User: What surface does this minibinder cover on its target, a ricin B lectin domain-containing protein from Rhizoctonia solani?

Target: MSLKPGIYELQNVENQQWAGVGGVPAMDPPPPVNLKGVPDIMKANFRFVHQVGDYYHILIPGMDKSEIRSQDDTVKVIPFSSRQTWIVKSVEKDSYYIKDPESGGYWTLVESTDPWGTQIRLEPTTRSLSQVWKFSISLGPVVQISDA

Starting binder: MTEIEKRRKRAEELLKEYDKDPEAAVPKIIEFLDGFVVPNITEENAPLKAKYIYEVLEKLEKQ

In silico complex, binder last:
């Protein structure tokens, strides 16, 4: 099933953390920052723009001058960079892998004791739920308060 | 006092102000959050985001 283009919130299936950029001190000029696993209140919105086949551009609304890119086997939000294409592969309804077509690595949320959250790393397929992301249609900037 | 400690104490102060007078505290909380990379800030979610930042700063201070 191809992902319908739109704005989504991404939740890791293994540990229920969300994809986000959250919490590090802001700097001027802004440095590259890691995309990471965060709690619900800190999740980001991701715009998926269909290109061809299973290929997409991925943008963060509100961070228009930054691009989501692979770097050093991690996923980073890099200011003033060129746009990267990603492969979005269906696992089941509303669940997908996200793959870097160049390295072949999958967005993988790994456990970490880092208080700012864990990095999303690009790893070979492991059939682990840590590489599976549940896509939910975003309700915009309105906070969804969740007890679950 | 370290920068982490300063920021933690500021967050704590603002959260206490929020408990007493939310309308007065929210603009200050948003200003505080602008010092961090925090997406999608609204008046309604700002105190919750600040609480998260406070908790992370507290953990970092204990390292």

Reply: It covers a largely nonpolar patch: the target's loop from Val21 to Ala26, its Pro39, Ile41 and Met42, and another loop bearing Pro115 and Trp116. The 63-residue binder meets these mainly with its third helix and the loop before it. All structures and binding outcomes here are predictions from modeling, not measurements.

User: What happens on changing the binder's arginine 7 to isoleucine?

Reply: Arg7, in the first helix, rests on the target's Pro25. The change is predicted to diminish binding. Ile7 makes no lasting contact, probably because the shorter side chain cannot reach the proline ring.

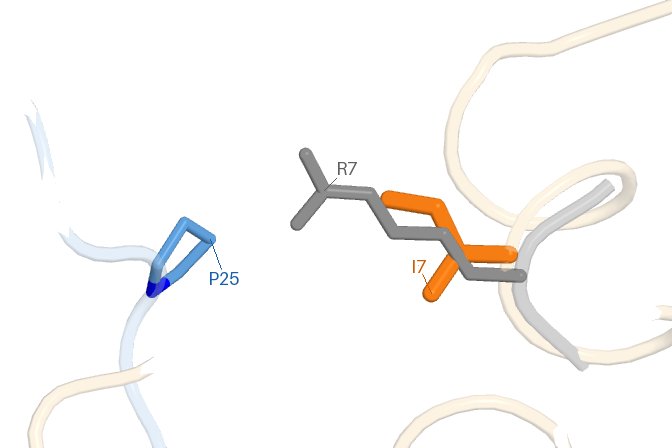
Arginine 7 to isoleucine, with the old side chain gray, the new one orange and the target's Pro25 blue. Each close-up shows one of several predicted models, with close polar atoms joined by dashes; only those that persist from model to model count as bonds in the text.

User: And lysine 49 to arginine?

Reply: Lys49, in the third helix, hydrogen-bonds to the backbone of target Ile41 and lies against Met42. This variant is predicted to boost binding and becomes the best design so far. Arg49 keeps both contacts and also bonds to the target's Lys43 backbone, as its broad guanidinium group allows. The binder's loop may contribute too: its Pro39 gains target Ile60 and Met63, and its Asn40 bonds to the target's Pro61 backbone.

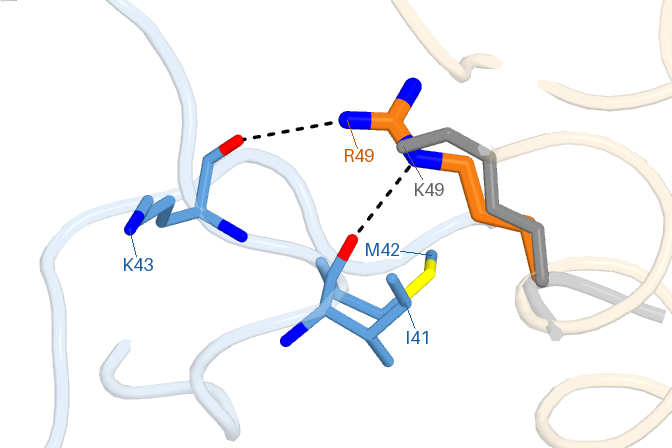
Lysine 49 to arginine, beside target Ile41, Met42 and Lys43.

User: With Arg49 in place, what about glycine 35 to tyrosine?

Reply: Gly35, in the second helix, shares a backbone hydrogen bond with target Ala26. Tyrosine is predicted to diminish binding sharply. It keeps that bond and touches target Pro25, but binder Val37 loses its bond to the target's Gly23 and its packing on Val24. The added bulk may disturb the neighboring loop.

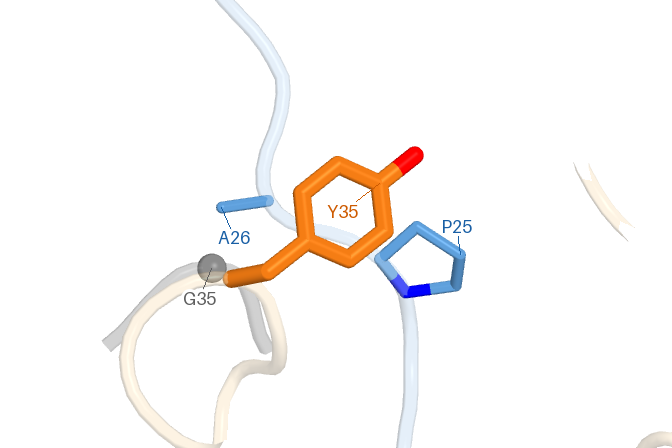
Glycine 35 to tyrosine, near target Pro25 and Ala26.

User: Glutamate 43 to aspartate, together with leucine 57 to lysine?

Reply: Glu43, in the loop, has no stable partner, while Leu57, in the third helix, leans on target Trp116. The pair is predicted to diminish binding greatly, and no reliable bound arrangement emerges. Trading a nonpolar contact for a charge is a plausible cause, though neither change is tested alone.

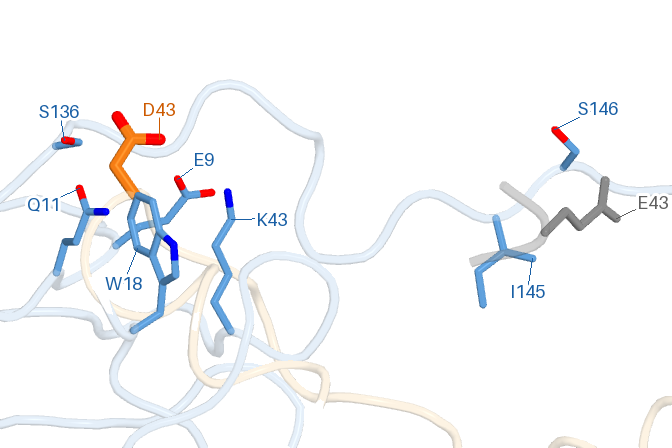
Glutamate 43 to aspartate, overlaid on the earlier pose near target Trp18, Lys43 and Ile145.

User: What about phenylalanine 36 to tyrosine, valine 37 to tyrosine and arginine 49 to methionine?

Reply: In the binder's loop, Phe36 covers target Gly23 to Pro25 and Trp116. Val37 touches target Val21, Val24, Ala26 and Met63, with backbone bonds to Gly23 and Val24. Arg49 holds target Ile41 to Lys43. Together the changes are predicted to diminish binding severely. The binder shifts, Tyr36 misses target Val24 and Trp116, Tyr37 loses target Val21 and the Gly23 bond, and Met49 keeps only target Met42. Bulk at 37 and lost hydrogen bonds at 49 could both contribute.

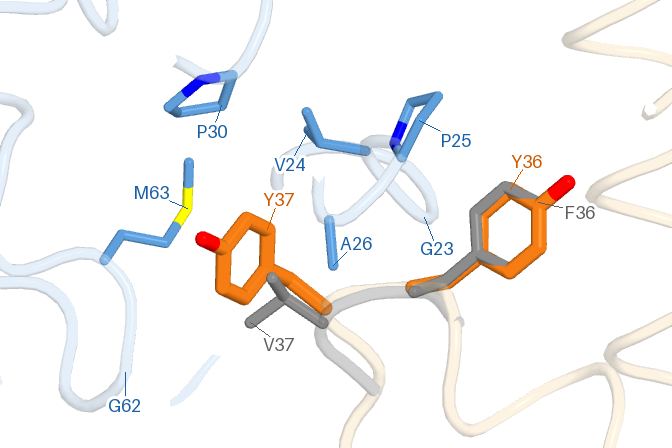
Valine 37 and phenylalanine 36 to tyrosine near target Gly23 to Ala26, with the old binder overlaid on the new pose.

User: Glutamate 44 to glutamine?

Reply: This loop residue has no persistent target contact, and predicted binding stays about the same. Gln44 finds no partner either, so the charge seems unimportant. The design keeps Glu44.

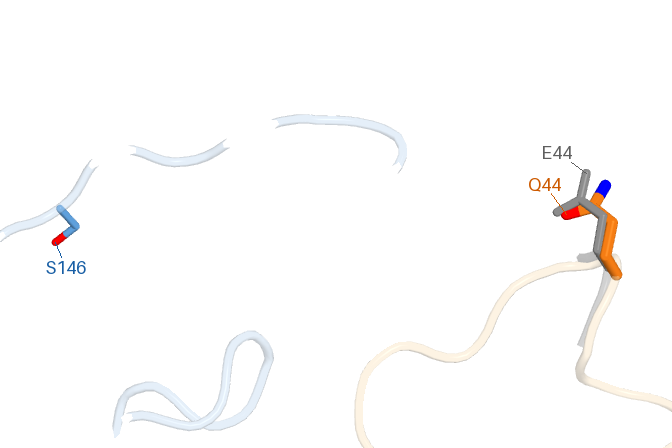
Glutamate 44 to glutamine, with target Ser146.

User: How does tyrosine 52 to isoleucine fare?

Reply: Tyr52, in the third helix, lies across the target's Pro39 and Met42. Isoleucine is predicted to diminish binding substantially. It reaches only Met42, the binder shifts, and binder Val38 comes off that same methionine. The position appears to need a longer reach.

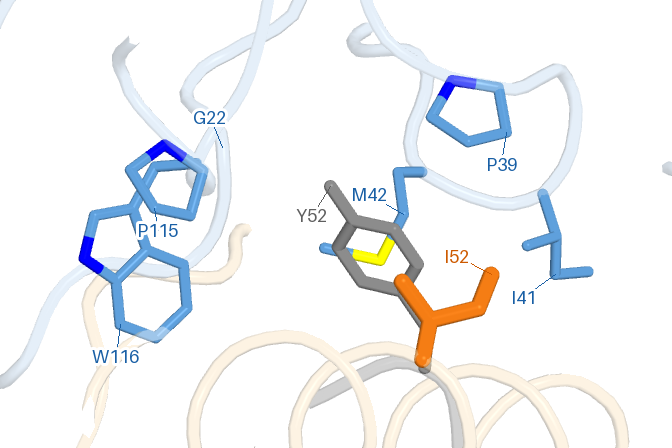
Tyrosine 52 to isoleucine, among target Pro39, Met42 and Trp116.

User: And valine 37 to arginine?

Reply: Val37 nestles among target Val21, Val24, Ala26 and Met63. Here the prediction is for greatly diminished binding. Arg37 reaches the target's Val33 and bonds to its Pro31 backbone, but gives up the Gly23 bond and the packing on Val21, Val24 and Met63. A new hydrogen bond apparently cannot repay the loss of a snug nonpolar fit.

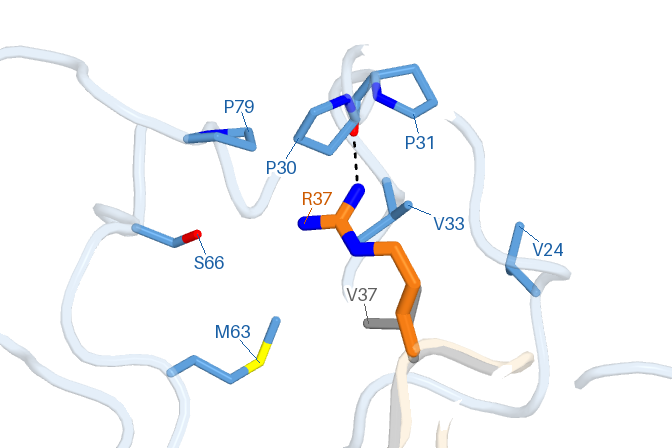
Valine 37 to arginine, near target Val24, Pro31 and Val33.

User: Glutamate 43 to leucine?

Reply: Glu43 has no regular contact with the target, and the change leaves predicted binding essentially level. Leu43 makes none either, so its nonpolar surface presumably goes unused. It is not kept.

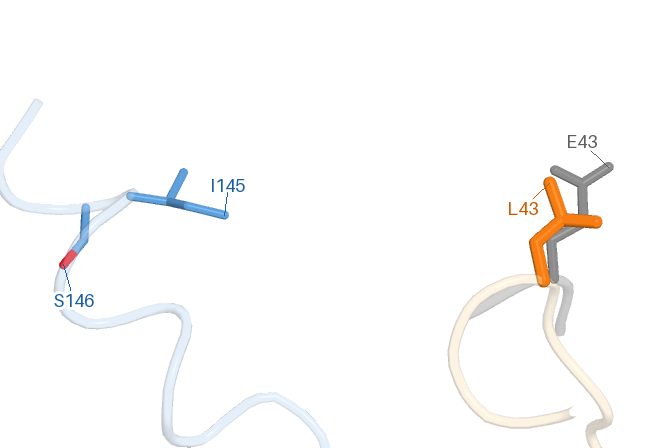
Glutamate 43 to leucine, with target Ile145 and Ser146.

User: What of asparagine 40 to isoleucine with tyrosine 52 to tryptophan?

Reply: Asn40 bonds to the target's Pro61 backbone, and Tyr52 covers target Pro39 and Met42. This variant is predicted to diminish binding markedly. Ile40 trades the bond for contact with target Pro141 and Gln144, and Trp52 adds target Trp116. Meanwhile the binder's Pro39 leaves target Val21, Ile60 and Met63 for Met42. Unseating the loop may outweigh the new contacts.

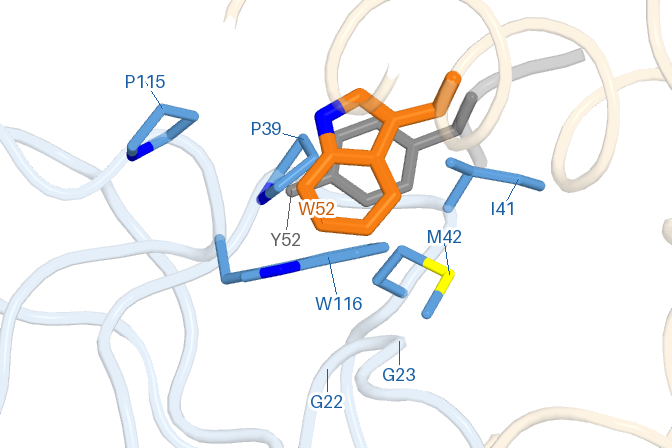
Tyrosine 52 to tryptophan, among target Pro39, Met42 and Trp116.

User: Next, the binder's proline 39 to glutamine and isoleucine 41 to threonine?

Reply: The proline touches target Val21, Ile60 and Met63, while the isoleucine, in the same loop, has no steady partner. These changes are predicted to diminish binding. Gln39 meets target Ala44 and Ile60 and bonds to the Asn45 and Pro61 backbones, but leaves Val21 and Met63. Binder Asn40 and Val38 lose their contacts, and Thr41 adds none. The spot may prefer a nonpolar side chain at 39.

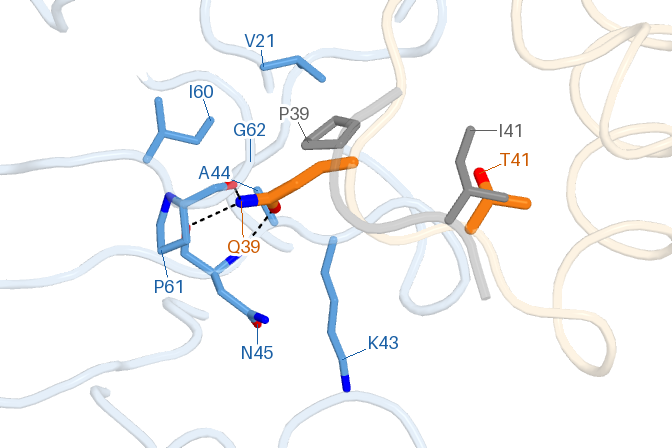
Proline 39 to glutamine and isoleucine 41 to threonine, near target Ala44, Asn45 and Pro61.

User: And proline 39 to valine with arginine 49 to lysine?

Reply: The proline sits on target Val21, Ile60 and Met63, and Arg49 bonds to target Ile41 and Lys43. The combination is predicted to boost binding, making it the best design so far. Val39 fits against target Val21, Ala44 and Met63. Lys49 keeps target Ile41 and Met42, while binder Asn40 switches from the target's Pro61 backbone to that of Lys43. Since arginine was favored earlier, valine probably drives the gain, perhaps by letting Asn40 take over that bond.

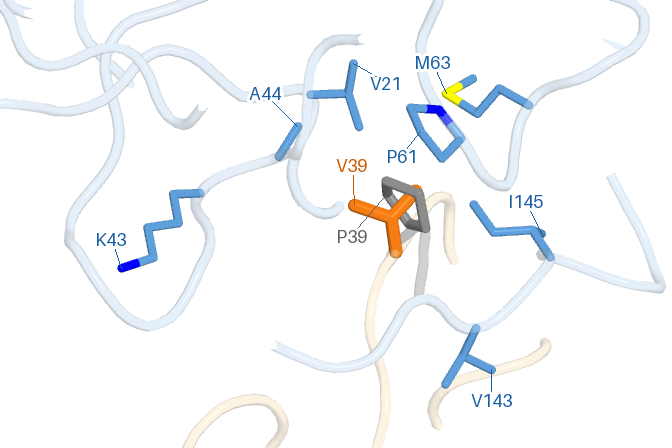
Proline 39 to valine, among target Val21, Ala44 and Met63.

User: From there, aspartate 34 to glutamate, phenylalanine 36 to leucine and glutamine 63 to methionine?

Reply: Asp34, in the second helix, grazes target Ala26, Phe36 covers target Gly23 to Pro25, and the terminal Gln63 brushes target Thr113 and Pro115. The trio is predicted to diminish binding strongly. Contacts at 34 and 36 persist and the new methionine settles on target Pro115, so the contacts do not explain the drop.

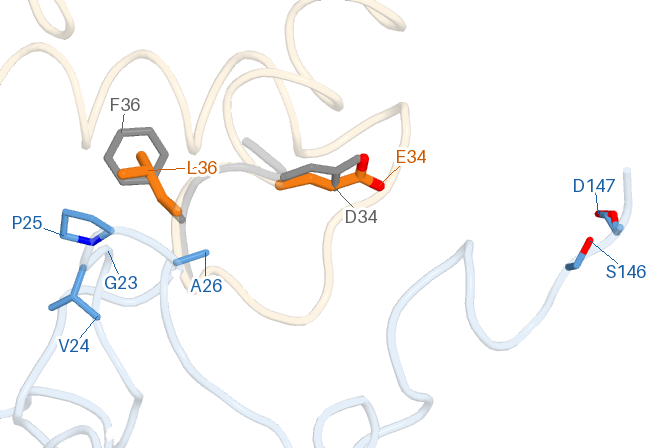
Phenylalanine 36 to leucine and aspartate 34 to glutamate, beside target Gly23 to Ala26.

User: Valine 37 to glutamine plus valine 39 to proline?

Reply: Val37 touches target Val21, Val24 and Ala26, and Val39 touches target Val21, Ala44 and Met63. Replacing both is predicted to diminish binding steeply. Gln37 retains only target Ala26 and the Val24 backbone bond, the proline just skims the surface, and binder Asn40 loses its bond. Lost nonpolar packing is the likely cause.

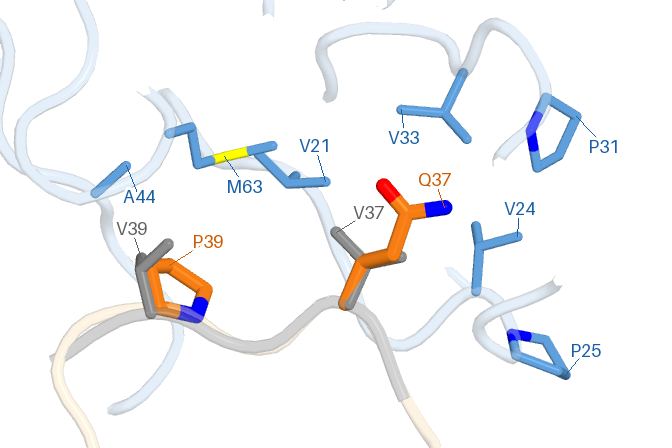
Valine 37 to glutamine and valine 39 to proline, near target Val21, Val24 and Ala44.

User: What about aspartate 34 to glutamate, valine 39 to proline and glutamate 58 to lysine?

Reply: Asp34 lightly touches target Ala26, Val39 meets target Val21, Ala44 and Met63, and Glu58, in the third helix, has no lasting contact. Predicted binding is much diminished. Positions 34 and 58 gain nothing, the proline misses target Met63, and Asn40 again loses target Lys43, although Val37 regains its bond to target Gly23. This fits a preference for valine at 39 without isolating it.

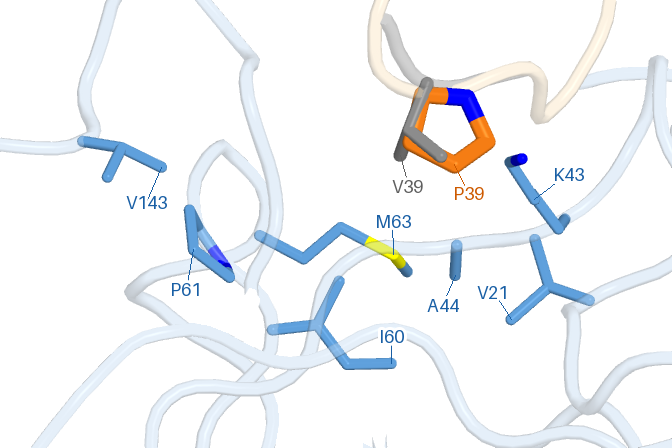
Valine 39 to proline, near target Val21, Lys43, Ala44 and Met63.

User: Phenylalanine 36 to tyrosine, tyrosine 52 to arginine and isoleucine 53 to valine?

Reply: Phe36 lies on target Gly23 to Pro25, Tyr52 on target Pro39 and Met42, and its helix neighbor Ile53 on target Trp116. This set is predicted to boost binding and is carried forward as the best design so far. Those contacts all survive, Tyr36 adds target Trp116, and Arg52 bonds to the target's Pro115 backbone. Arginine's long stem may stand in for the ring while its tip bridges to another loop, but the credit cannot be divided among the three.

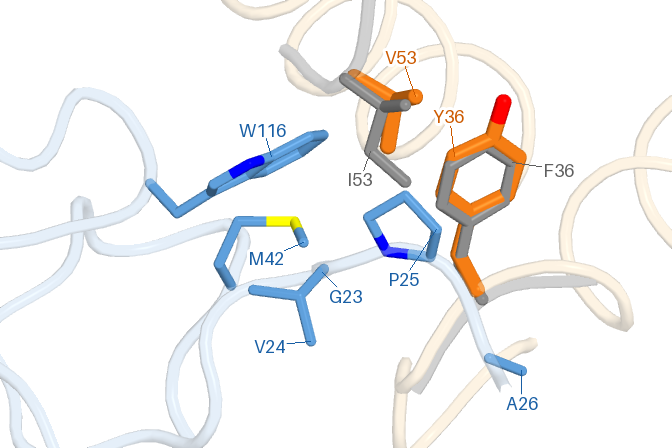
Phenylalanine 36 to tyrosine and isoleucine 53 to valine, near target Gly23, Pro25 and Trp116.

User: On that design, valine 37 to glutamine alone?

Reply: Val37 packs against target Val21, Val24 and Ala26, with backbone bonds to Gly23 and Val24. Glutamine is predicted to diminish binding heavily. It picks up target Val33 but loses the Gly23 bond and the packing on Val21 and Val24, and binder Leu57 leaves target Trp116. A longer polar side chain again seems ill suited here.

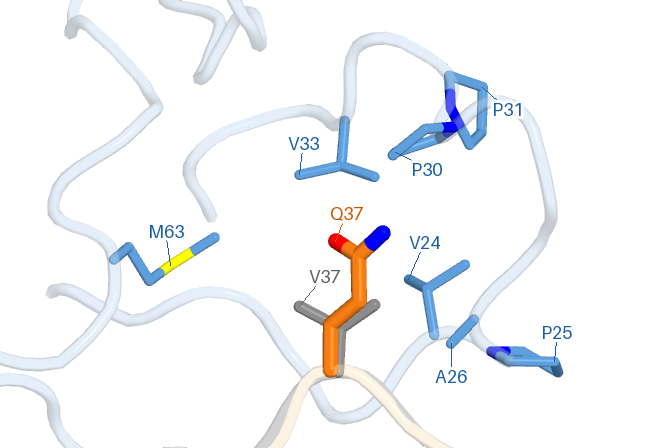
Valine 37 to glutamine, near target Val24, Ala26 and Val33.

User: Lysine 49 to arginine with arginine 52 to leucine?

Reply: Lys49 holds target Ile41 and Met42, and Arg52 spans target Pro39, Met42 and Pro115. The two changes are predicted to diminish binding by a wide margin, leaving no dependable pose. Leucine cannot form the side-chain bond to Pro115 and may be too short, like isoleucine earlier, though Arg49 could also play a part.

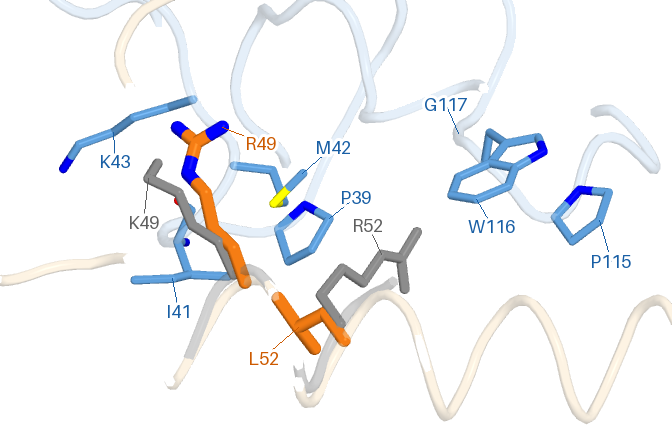
Arginine 52 to leucine and lysine 49 to arginine, overlaid on the earlier pose near target Ile41, Met42 and Pro115.

User: And valine 39 to phenylalanine?

Reply: Val39 rests among target Val21, Ala44 and Met63. The change is predicted to diminish binding. Phe39 keeps those partners and adds target Ile60, but binder Asn40 loses its bond to target Lys43. The larger ring may push the loop out of position.

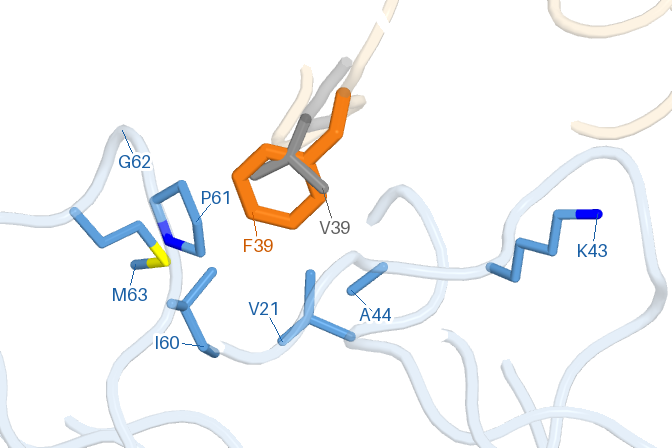
Valine 39 to phenylalanine, among target Val21, Ala44, Ile60 and Met63.

User: Which design comes out best, and what does this target want from a binder?

Reply: The best design overall is: MTEIEKRRKRAEELLKEYDKDPEAAVPKIIEFLDGYVVVNITEENAPLKAKRVYEVLEKLEKQ

It differs from the start by phenylalanine 36 to tyrosine, proline 39 to valine, tyrosine 52 to arginine and isoleucine 53 to valine. Together these are predicted to boost binding greatly, with a confidently modeled interface.

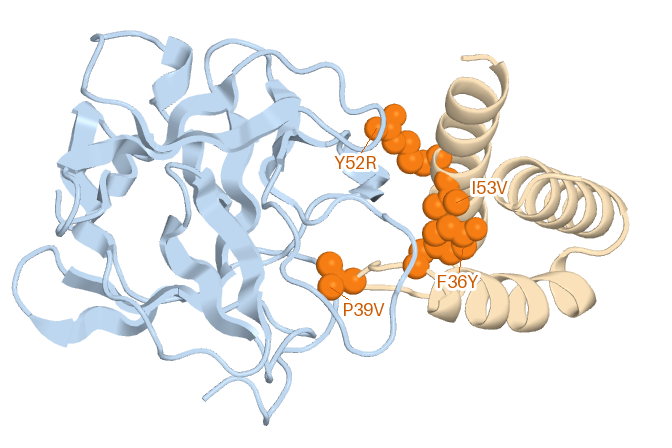
The final complex, with the target pale blue, the binder pale orange and the changed side chains as orange spheres.

The predictions favor a closely fitted binder loop: glycine at 35, an aromatic ring at 36, compact valines at 37 and 39 around the target's Val21, and Asn40 bonding to the target's backbone. In the third helix, they favor lysine or arginine at 49 to bond with target Ile41, with lysine in the best design, and a long side chain at 52 spanning target Pro39 and Met42, where arginine also reaches Pro115. The binder's nonpolar Val53, Val56, Leu57 and Leu60 cover target Trp116, and its Arg7 reaches target Pro25.

They disfavor bulk at 35, long or polar side chains at 37 and 39, shorter aliphatic ones at 7 and 52, and possibly charge at 57. Added contacts tend not to help predicted binding when they cost the loop its existing packing and hydrogen bonds.